A walk through minibinder variants against Lacrimispora acylphosphatase

The starting design is a 91-residue helical minibinder that sits against the N-terminal helix of an acylphosphatase from Lacrimispora. All structures here are computed, and each effect on binding reflects a model's judgment of the interface rather than a measurement.

Target sequence: MKIKKMLKQIRNNYVIEQVRKINIPEFEPDKTMRYHIIFSGRVQRVGFRLEIEQLALRLKLTGWIKNLESGNVEMEIQGMKNKIDYLLEFMNSLKRIKISQMQKDIRTVLNQEEEFKII

Starting design: NNSTARAVERALSQFTEKGLSKLERVFEKMLEVENDPDGKAKVIAFIKELDADDDEEDDDDDEEEALLLSFFFPKAQFKLNILRRFRRARQ

This is the structural model for those sequences.
């Protein structure tokens, strides 16, 4: 196994454990929304997509996230609005990641999306 | 803290002794060059030397080695201590 792959597995297990330890608050029922979001800033190559994926799984949000060739990150995310807002606020609070701009647009909710994927 | 060490150990349990030996040398190299402004580049070159005998195809994923190493350089000694303790217990 290549050393880079071993280092990725160690980092990933660490991130999973750190997200598992987050004290997620209780959420009141809220409407289901879907957003398309473009993130700009220091958002690639810093574990951004993995941390969003892990937090989305804990919050039971669905969608996908991918890196763009521009250096930006593109995401569609679906679930209770208050949970999506919490996820975005949490990512803005991280010192390792620097989101300089967030372009957020509403999209039509999908009926049978069951997972959050890094693509 | 104990759960953090266990998460690292859980990943280590998936690796062969040869892989763990290579990882130990990489963490030792990180400590050697910890204060070197070119340290990441030196570790990347060292990793390529250690992986020269591995036929596994390189991935084309979007994560560069330099950024991945930035996760490990802080507290490299802590990670090395966990790795050495894990290897001793497994031998």
């Amino acid at each position: 196994m290549k050393i880079k792959k071993m280092l990725k597995q160690i980092r990933n297990n660490y991130v999973i454990e750190q997200v598992r330890k987050i004290n997620i608050p209780e959420f009141e029922p809220d409407k289901t929304m879907r957003y398309h979001i473009i993130f700009s800033g220091r958002v690639q190559r810093v574990g951004f997509r993995l941390e969003i994926e892990q937090l989305a799984l804990r919050l039971k949000l669905t969608g996908w996230i991918k890196n763009l060739e521009s250096g930006n990150v593109e995401m569609e995310i679906q679930g209770m609005k208050n949970k999506i807002d919490y996820l975005l606020e949490f990512m803005n609070s991280l010192k390792r990641i620097k989101i300089s701009q967030m372009q957020k647009d509403i999209r039509t909710v999908l009926n049978q999306e069951e997972e959050f994927k890094i693509i | 803290n104990n759960s953090t060490a266990r998460a690292v150990e859980r990943a280590l349990s998936q690796f062969t002794e040869k892989g763990l030996s290579k990882l130990e040398r990489v963490f030792e190299k990180m400590l050697e060059v910890e204060n070197d402004p070119d340290g990441k580049a030196k570790v990347i070159a060292f990793i390529k030397e250690l992986d020269a005998d591995d036929d596994e195809e390189d991935d084309d994923d979007d994560e560069e080695e330099a950024l991945l190493l930035s996760f490990f350089f802080p507290k490299a000694q802590f990670k090395l201590n966990i790795l050495r303790r894990f290897r001793r217990a497994r031998q």

The binder's first four helices surround a nonpolar stripe made of target Ile3, Met6, Leu7, Ile10 and Tyr14. An acidic binder loop and the start of helix 4 face target Lys4, Lys5, Lys8, Arg11 and Arg45. Every change below is in the binder, and each variant is compared with the template, meaning the best design so far.

1. Phe15Val with Leu68Trp is predicted to bind more weakly. In the loop after helix 1, Phe15 covers target Met1, Met6, Gln9 and Ile10, whereas valine reaches only Met6. On helix 4, tryptophan keeps target Leu7 but trades Lys8 and Arg11 for Lys4. Either change could be responsible.

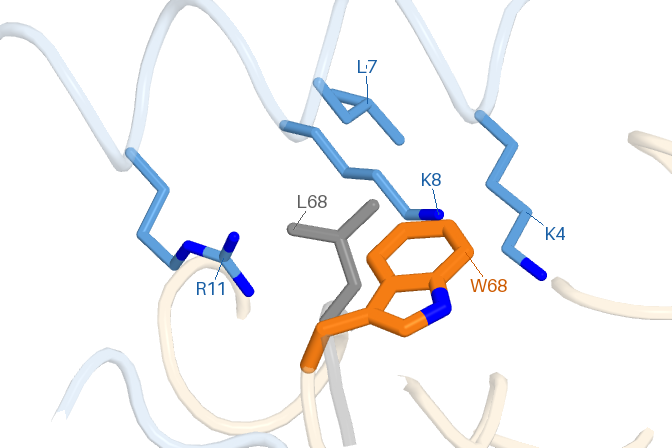
Leu68Trp beside target Lys4, Leu7, Lys8 and Arg11, with the old side chain gray, the new one orange and target residues blue. The close-ups each come from a single predicted structure, whose polar contacts are dashed; a bond that most other predictions lack is treated as absent in the text.

2. Phe15Val with Asp54Gln ranks about the same, so the template stays. Valine again touches only target Met6, while the loop glutamine rests on target Lys2 without aspartate's hydrogen bond to the Met1 backbone. This tolerance suggests that tryptophan was the greater burden in variant 1.

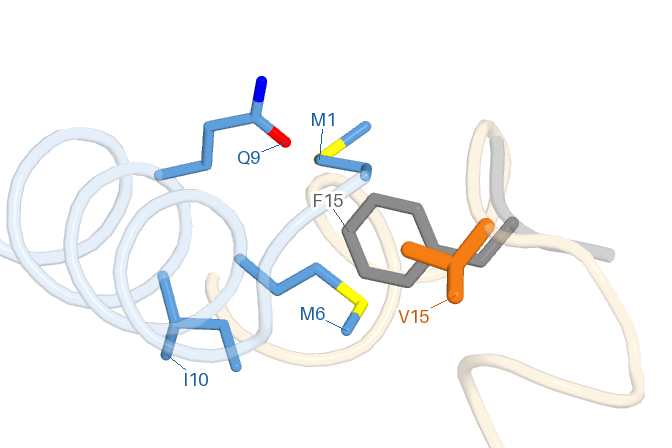
Phe15Val beside target Met1, Met6, Gln9 and Ile10.

3. Val26Lys with Leu69Ser ranks far worse. In the template, Val26 on helix 2 lies against target Ile3, and Leu69 on helix 4 grazes target Leu7. The variant cannot be placed reliably, so its contacts are unknown. Polar groups at these nonpolar sites may disturb the interface or the binder's fold.

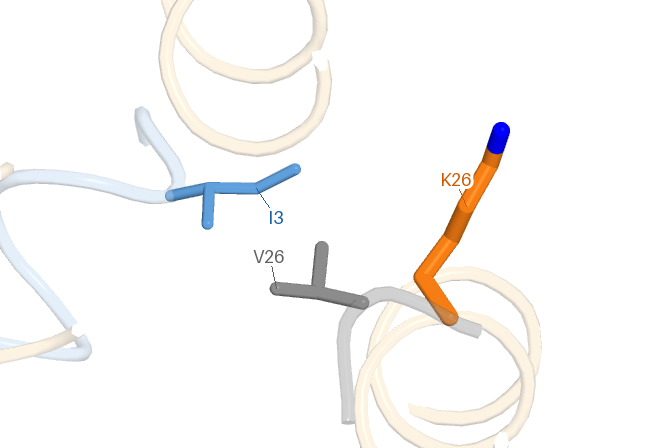
Val26Lys near target Ile3, with the variant laid onto the earlier design's pose.

4. Gly19Gln is predicted to be harmless, but is not kept. Glutamine gives this helix 2 position a side chain to lay against target Met6, which glycine hardly reaches. The extra contact brings no evident benefit.

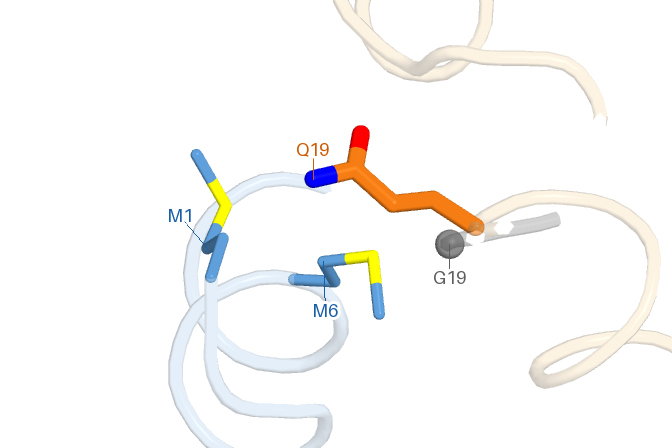
Gly19Gln beside target Met1 and Met6.

5. Glu63Gln with Ser70Asp is predicted to bind more tightly and becomes the template. Both lie on helix 4. Position 63 gives up its contacts with target Lys4, Lys8 and Arg11, while the previously unengaged position 70 forms a salt bridge to target Arg42. Binder Glu64 also gains one to target Lys8. The new charge pairing may suit this basic surface, though neither change is tested alone.

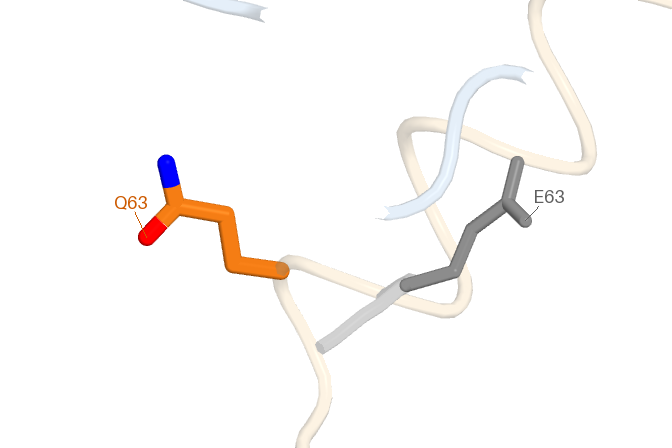
Glu63Gln, with the earlier binder laid onto the variant's pose and no target residue near enough to draw.

6. Glu65Leu is predicted to be helpful and is carried forward. Both side chains lean from helix 4 onto target Lys4, and binder Asp59 now forms a salt bridge with that lysine. Leucine plausibly suits the lysine's hydrocarbon stem, leaving its charged tip to neighboring acids.

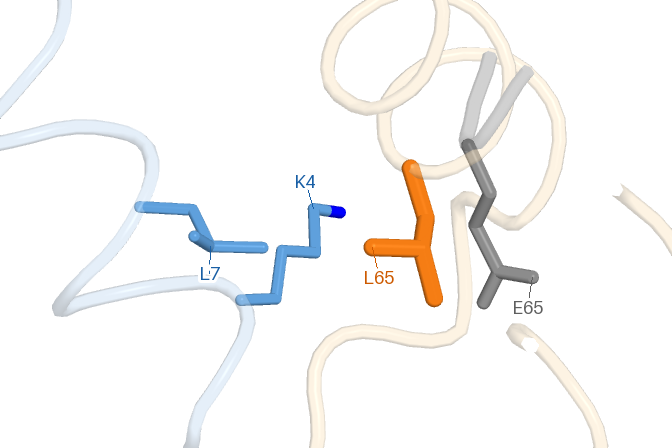
Glu65Leu beside target Lys4 and Leu7.

7. Gly19Asp leaves predicted binding about unchanged and is set aside. Aspartate touches target Met6 and hydrogen-bonds to the Met1 backbone, while binder Leu23 loses target Leu7. As with glutamine, added contact here does not improve the ranking.

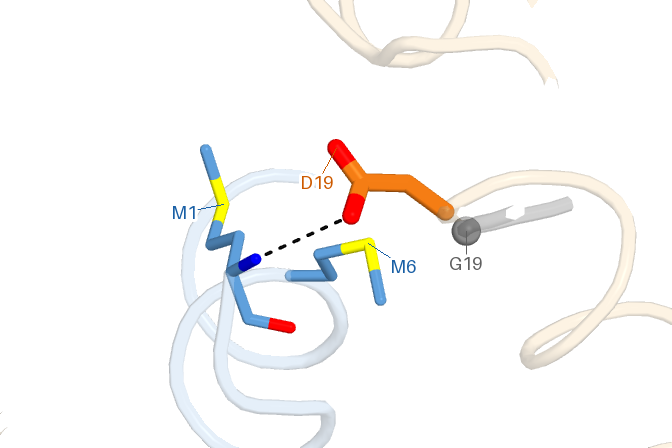
Gly19Asp beside target Met1 and Met6.

8. Phe15Ile with Glu64Val ranks worse. Isoleucine retains only target Met6. Valine still touches target Lys4 and Arg45, but cannot make glutamate's salt bridges to Lys4 and Lys8. Since variant 2 tolerates a smaller residue at 15, the missing charge is the likelier cause.

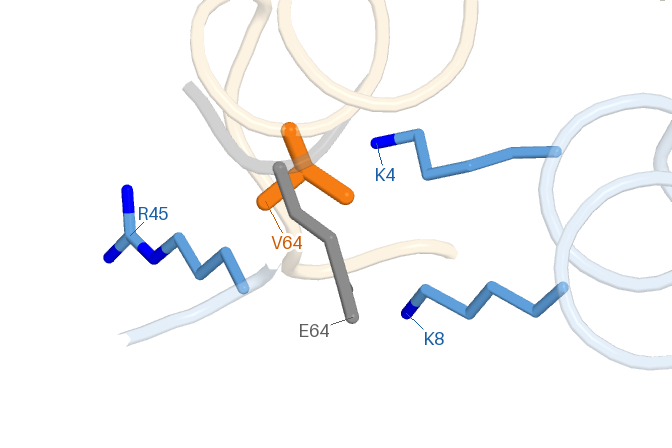
Glu64Val beside target Lys4, Lys8 and Arg45.

9. Asp54Glu with Glu64Arg is predicted to bind far more weakly. The longer acid at 54 keeps its hydrogen bond to target Met1, though a backbone bond to target Lys2 goes. Arginine at 64 finds no lasting partner. Repulsion from the target's lysines and Arg45 is a reasonable explanation, although the pairing leaves it unproven.

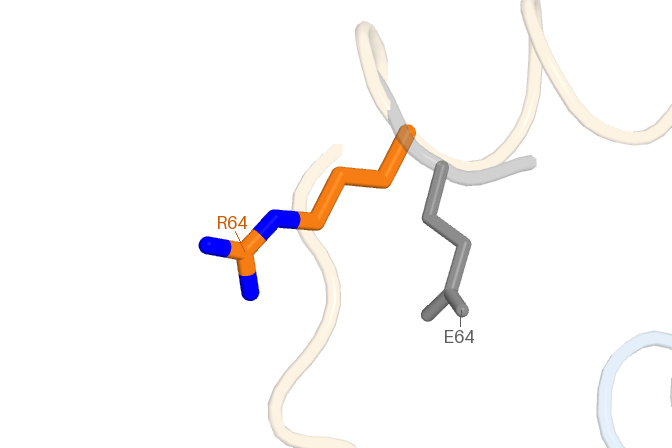
Glu64Arg, with the earlier binder laid onto the variant's pose and no target residue near enough to draw.

10. Ile47Lys is predicted to be very harmful. This helix 3 position meets target Ile3 both before and after, so the presence of a contact says little about its quality. Lysine probably pays heavily for bringing a charge into nonpolar surroundings.

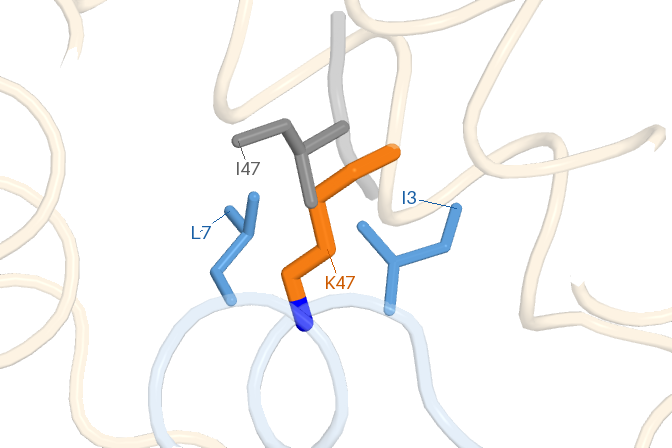
Ile47Lys beside target Ile3 and Leu7.

11. Lys22Leu with Leu23His ranks far worse. On helix 2, Leu22 keeps target Ile3 and adds Met1, while His23 keeps target Met6 and Leu7 and hydrogen-bonds to the latter's backbone. These contacts do not explain the drop. Burying a polar histidine may be costly, as may the loss of binder Asp59's salt bridge to target Lys4.

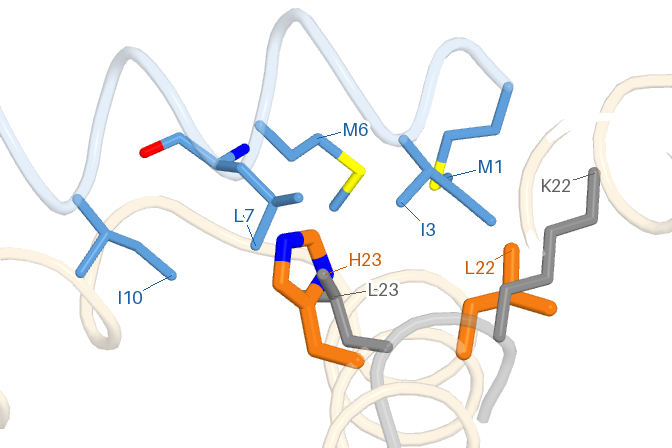
Leu23His and Lys22Leu beside target Met1, Ile3, Met6, Leu7 and Ile10.

12. Gln14Arg with Asp51Gly ranks level with the template and is not adopted. Position 14 on helix 1 only skims the target with either side chain. Glycine on helix 3 abandons aspartate's packing and hydrogen bonds with target Lys2 and Ile3, which suggests that those contacts are dispensable.

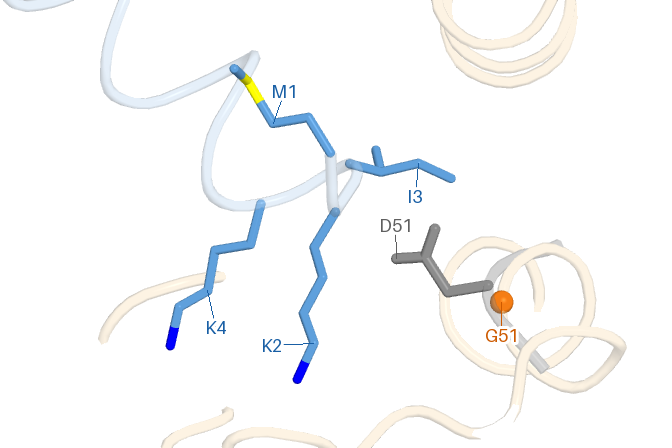
Asp51Gly beside target Met1, Lys2, Ile3 and Lys4.

13. Phe27Tyr with Phe72Tyr is predicted to be harmless, and the template stands. Position 27 on helix 2 remains at the fringe of target Leu7. On helix 4, Tyr72 still covers target Leu7 and Ile10 and adds hydrogen bonds to the backbone of Leu7 and Arg11. Those bonds may merely repay the cost of taking a hydroxyl out of water.

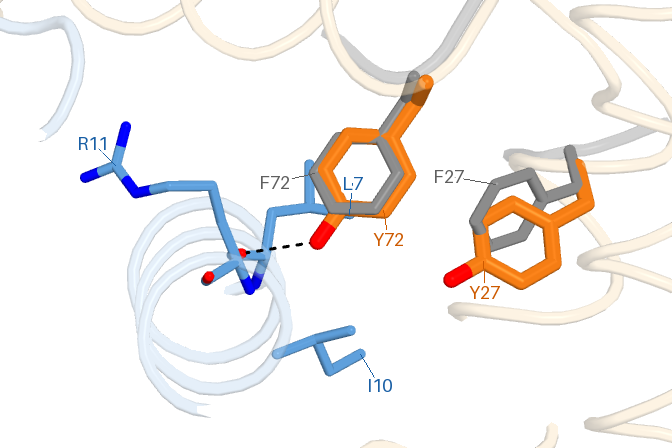
Phe72Tyr and Phe27Tyr beside target Leu7, Ile10 and Arg11.

14. Glu64Asp is predicted to bind more weakly. The shorter acid forms salt bridges with target Lys8 and Arg45, where glutamate pairs with Lys4 and Lys8. Taken with the valine and arginine variants, this suggests that position 64 needs both negative charge and reach.

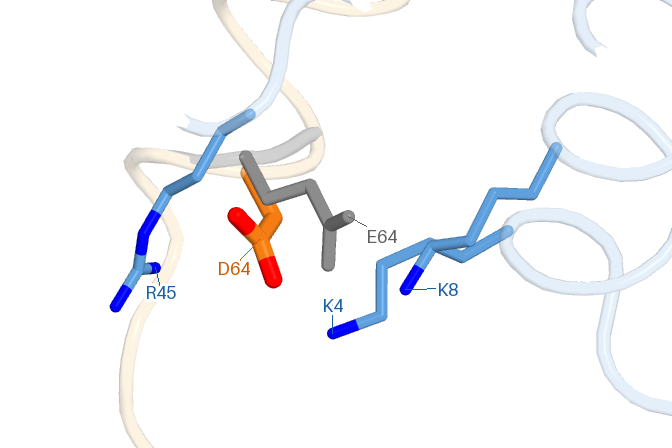
Glu64Asp beside target Lys4, Lys8 and Arg45.

15. Leu68Tyr with Leu69Pro ranks far worse. Tyrosine hydrogen-bonds to the backbone of target Lys4 but loses Arg11, and proline gives up a slight contact with target Leu7. Lacking a backbone amide hydrogen, proline may disrupt helix 4, though the bulkier tyrosine could also contribute.

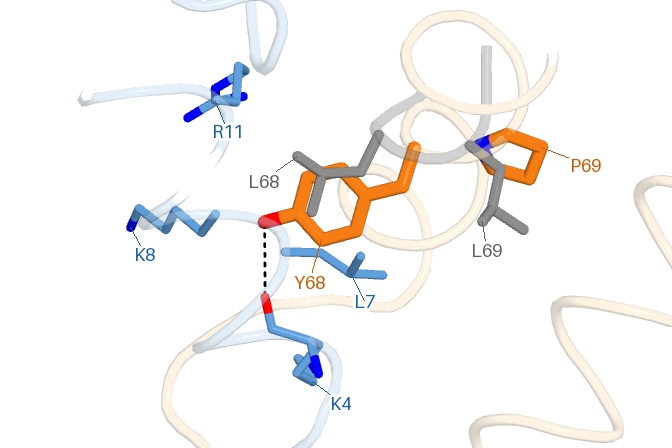
Leu68Tyr and Leu69Pro beside target Lys4, Leu7, Lys8 and Arg11.

16. Leu68Glu is predicted to be harmful. Glutamate gains a salt bridge to target Arg11 but no longer touches Leu7. Even among basic target residues, this site seems to prefer leucine's compact, nonpolar shape, which also fits the tryptophan and tyrosine results.

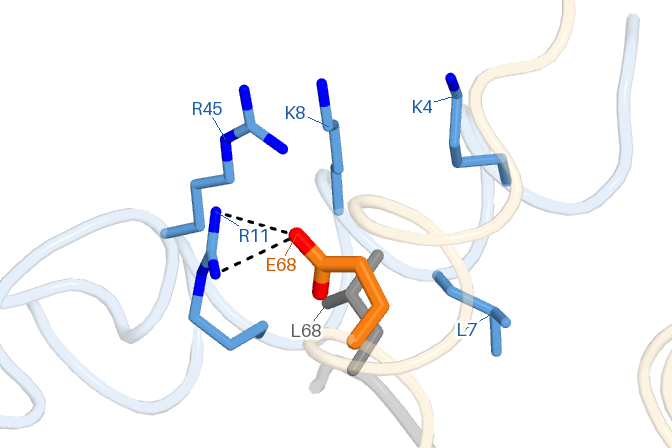
Leu68Glu beside target Lys4, Leu7, Lys8, Arg11 and Arg45.

17. Gln63Glu with Lys79Met is predicted to bind more tightly and is kept. Restoring glutamate at 63 turns a simple contact with target Arg45 into a salt bridge. On helix 5, where lysine had no steady partner, methionine settles against target Ile10 and Tyr14. Better charge pairing, wider nonpolar coverage or both could account for the gain.

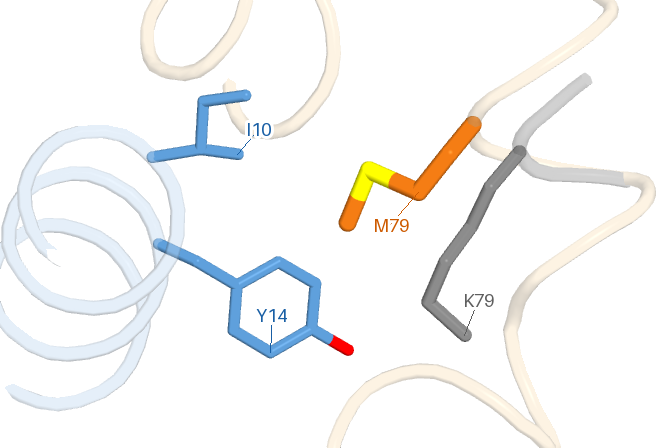
Lys79Met beside target Ile10 and Tyr14.

Variant 17 is the best design overall, ranking far better than the start, with a confidently predicted interface. Its net changes are Glu65Leu, Ser70Asp and Lys79Met.

Final design: NNSTARAVERALSQFTEKGLSKLERVFEKMLEVENDPDGKAKVIAFIKELDADDDEEDDDDDEELALLLDFFFPKAQFMLNILRRFRRARQ

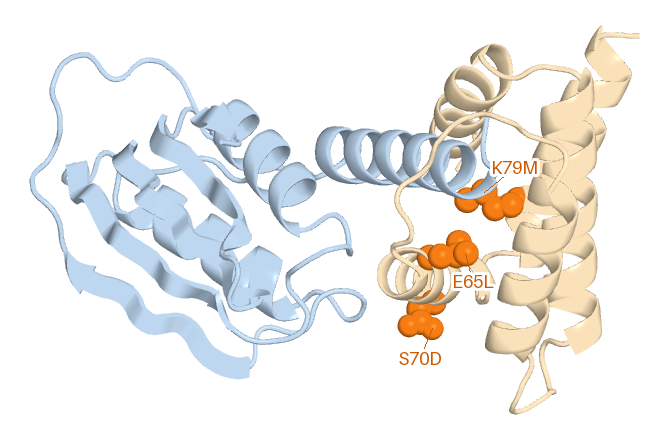
The whole final complex, with the target pale blue, the binder pale orange and side chains that differ from the start as orange spheres.

The predictions favor a binder that covers the target's helical stripe with nonpolar side chains. Binder Val26 and Ile47 meet target Ile3, binder Leu23 and Leu68 meet target Leu7, and an aromatic ring at binder position 72 spans target Leu7 and Ile10. Single changes support Ile47, Leu68 and also Leu65, which rests on target Lys4. The evidence for binder Leu23, Val26 and Met79 comes only from paired changes.

Beside that stripe, the predictions favor well-placed acids, above all a glutamate at binder position 64 that reaches target Lys4 and Lys8. Binder Glu63 and Asp70 each appear in an improved pair, although Asp70's salt bridge is absent from the final model. Extra polar contacts at binder positions 19 and 72 bring no predicted gain. The changes to avoid are a charge at 47 or 68 and a shorter acid at 64, and probably also a neutral or positive residue at 64, polar residues at 23 or 26, large rings at 68 and proline within helix 4.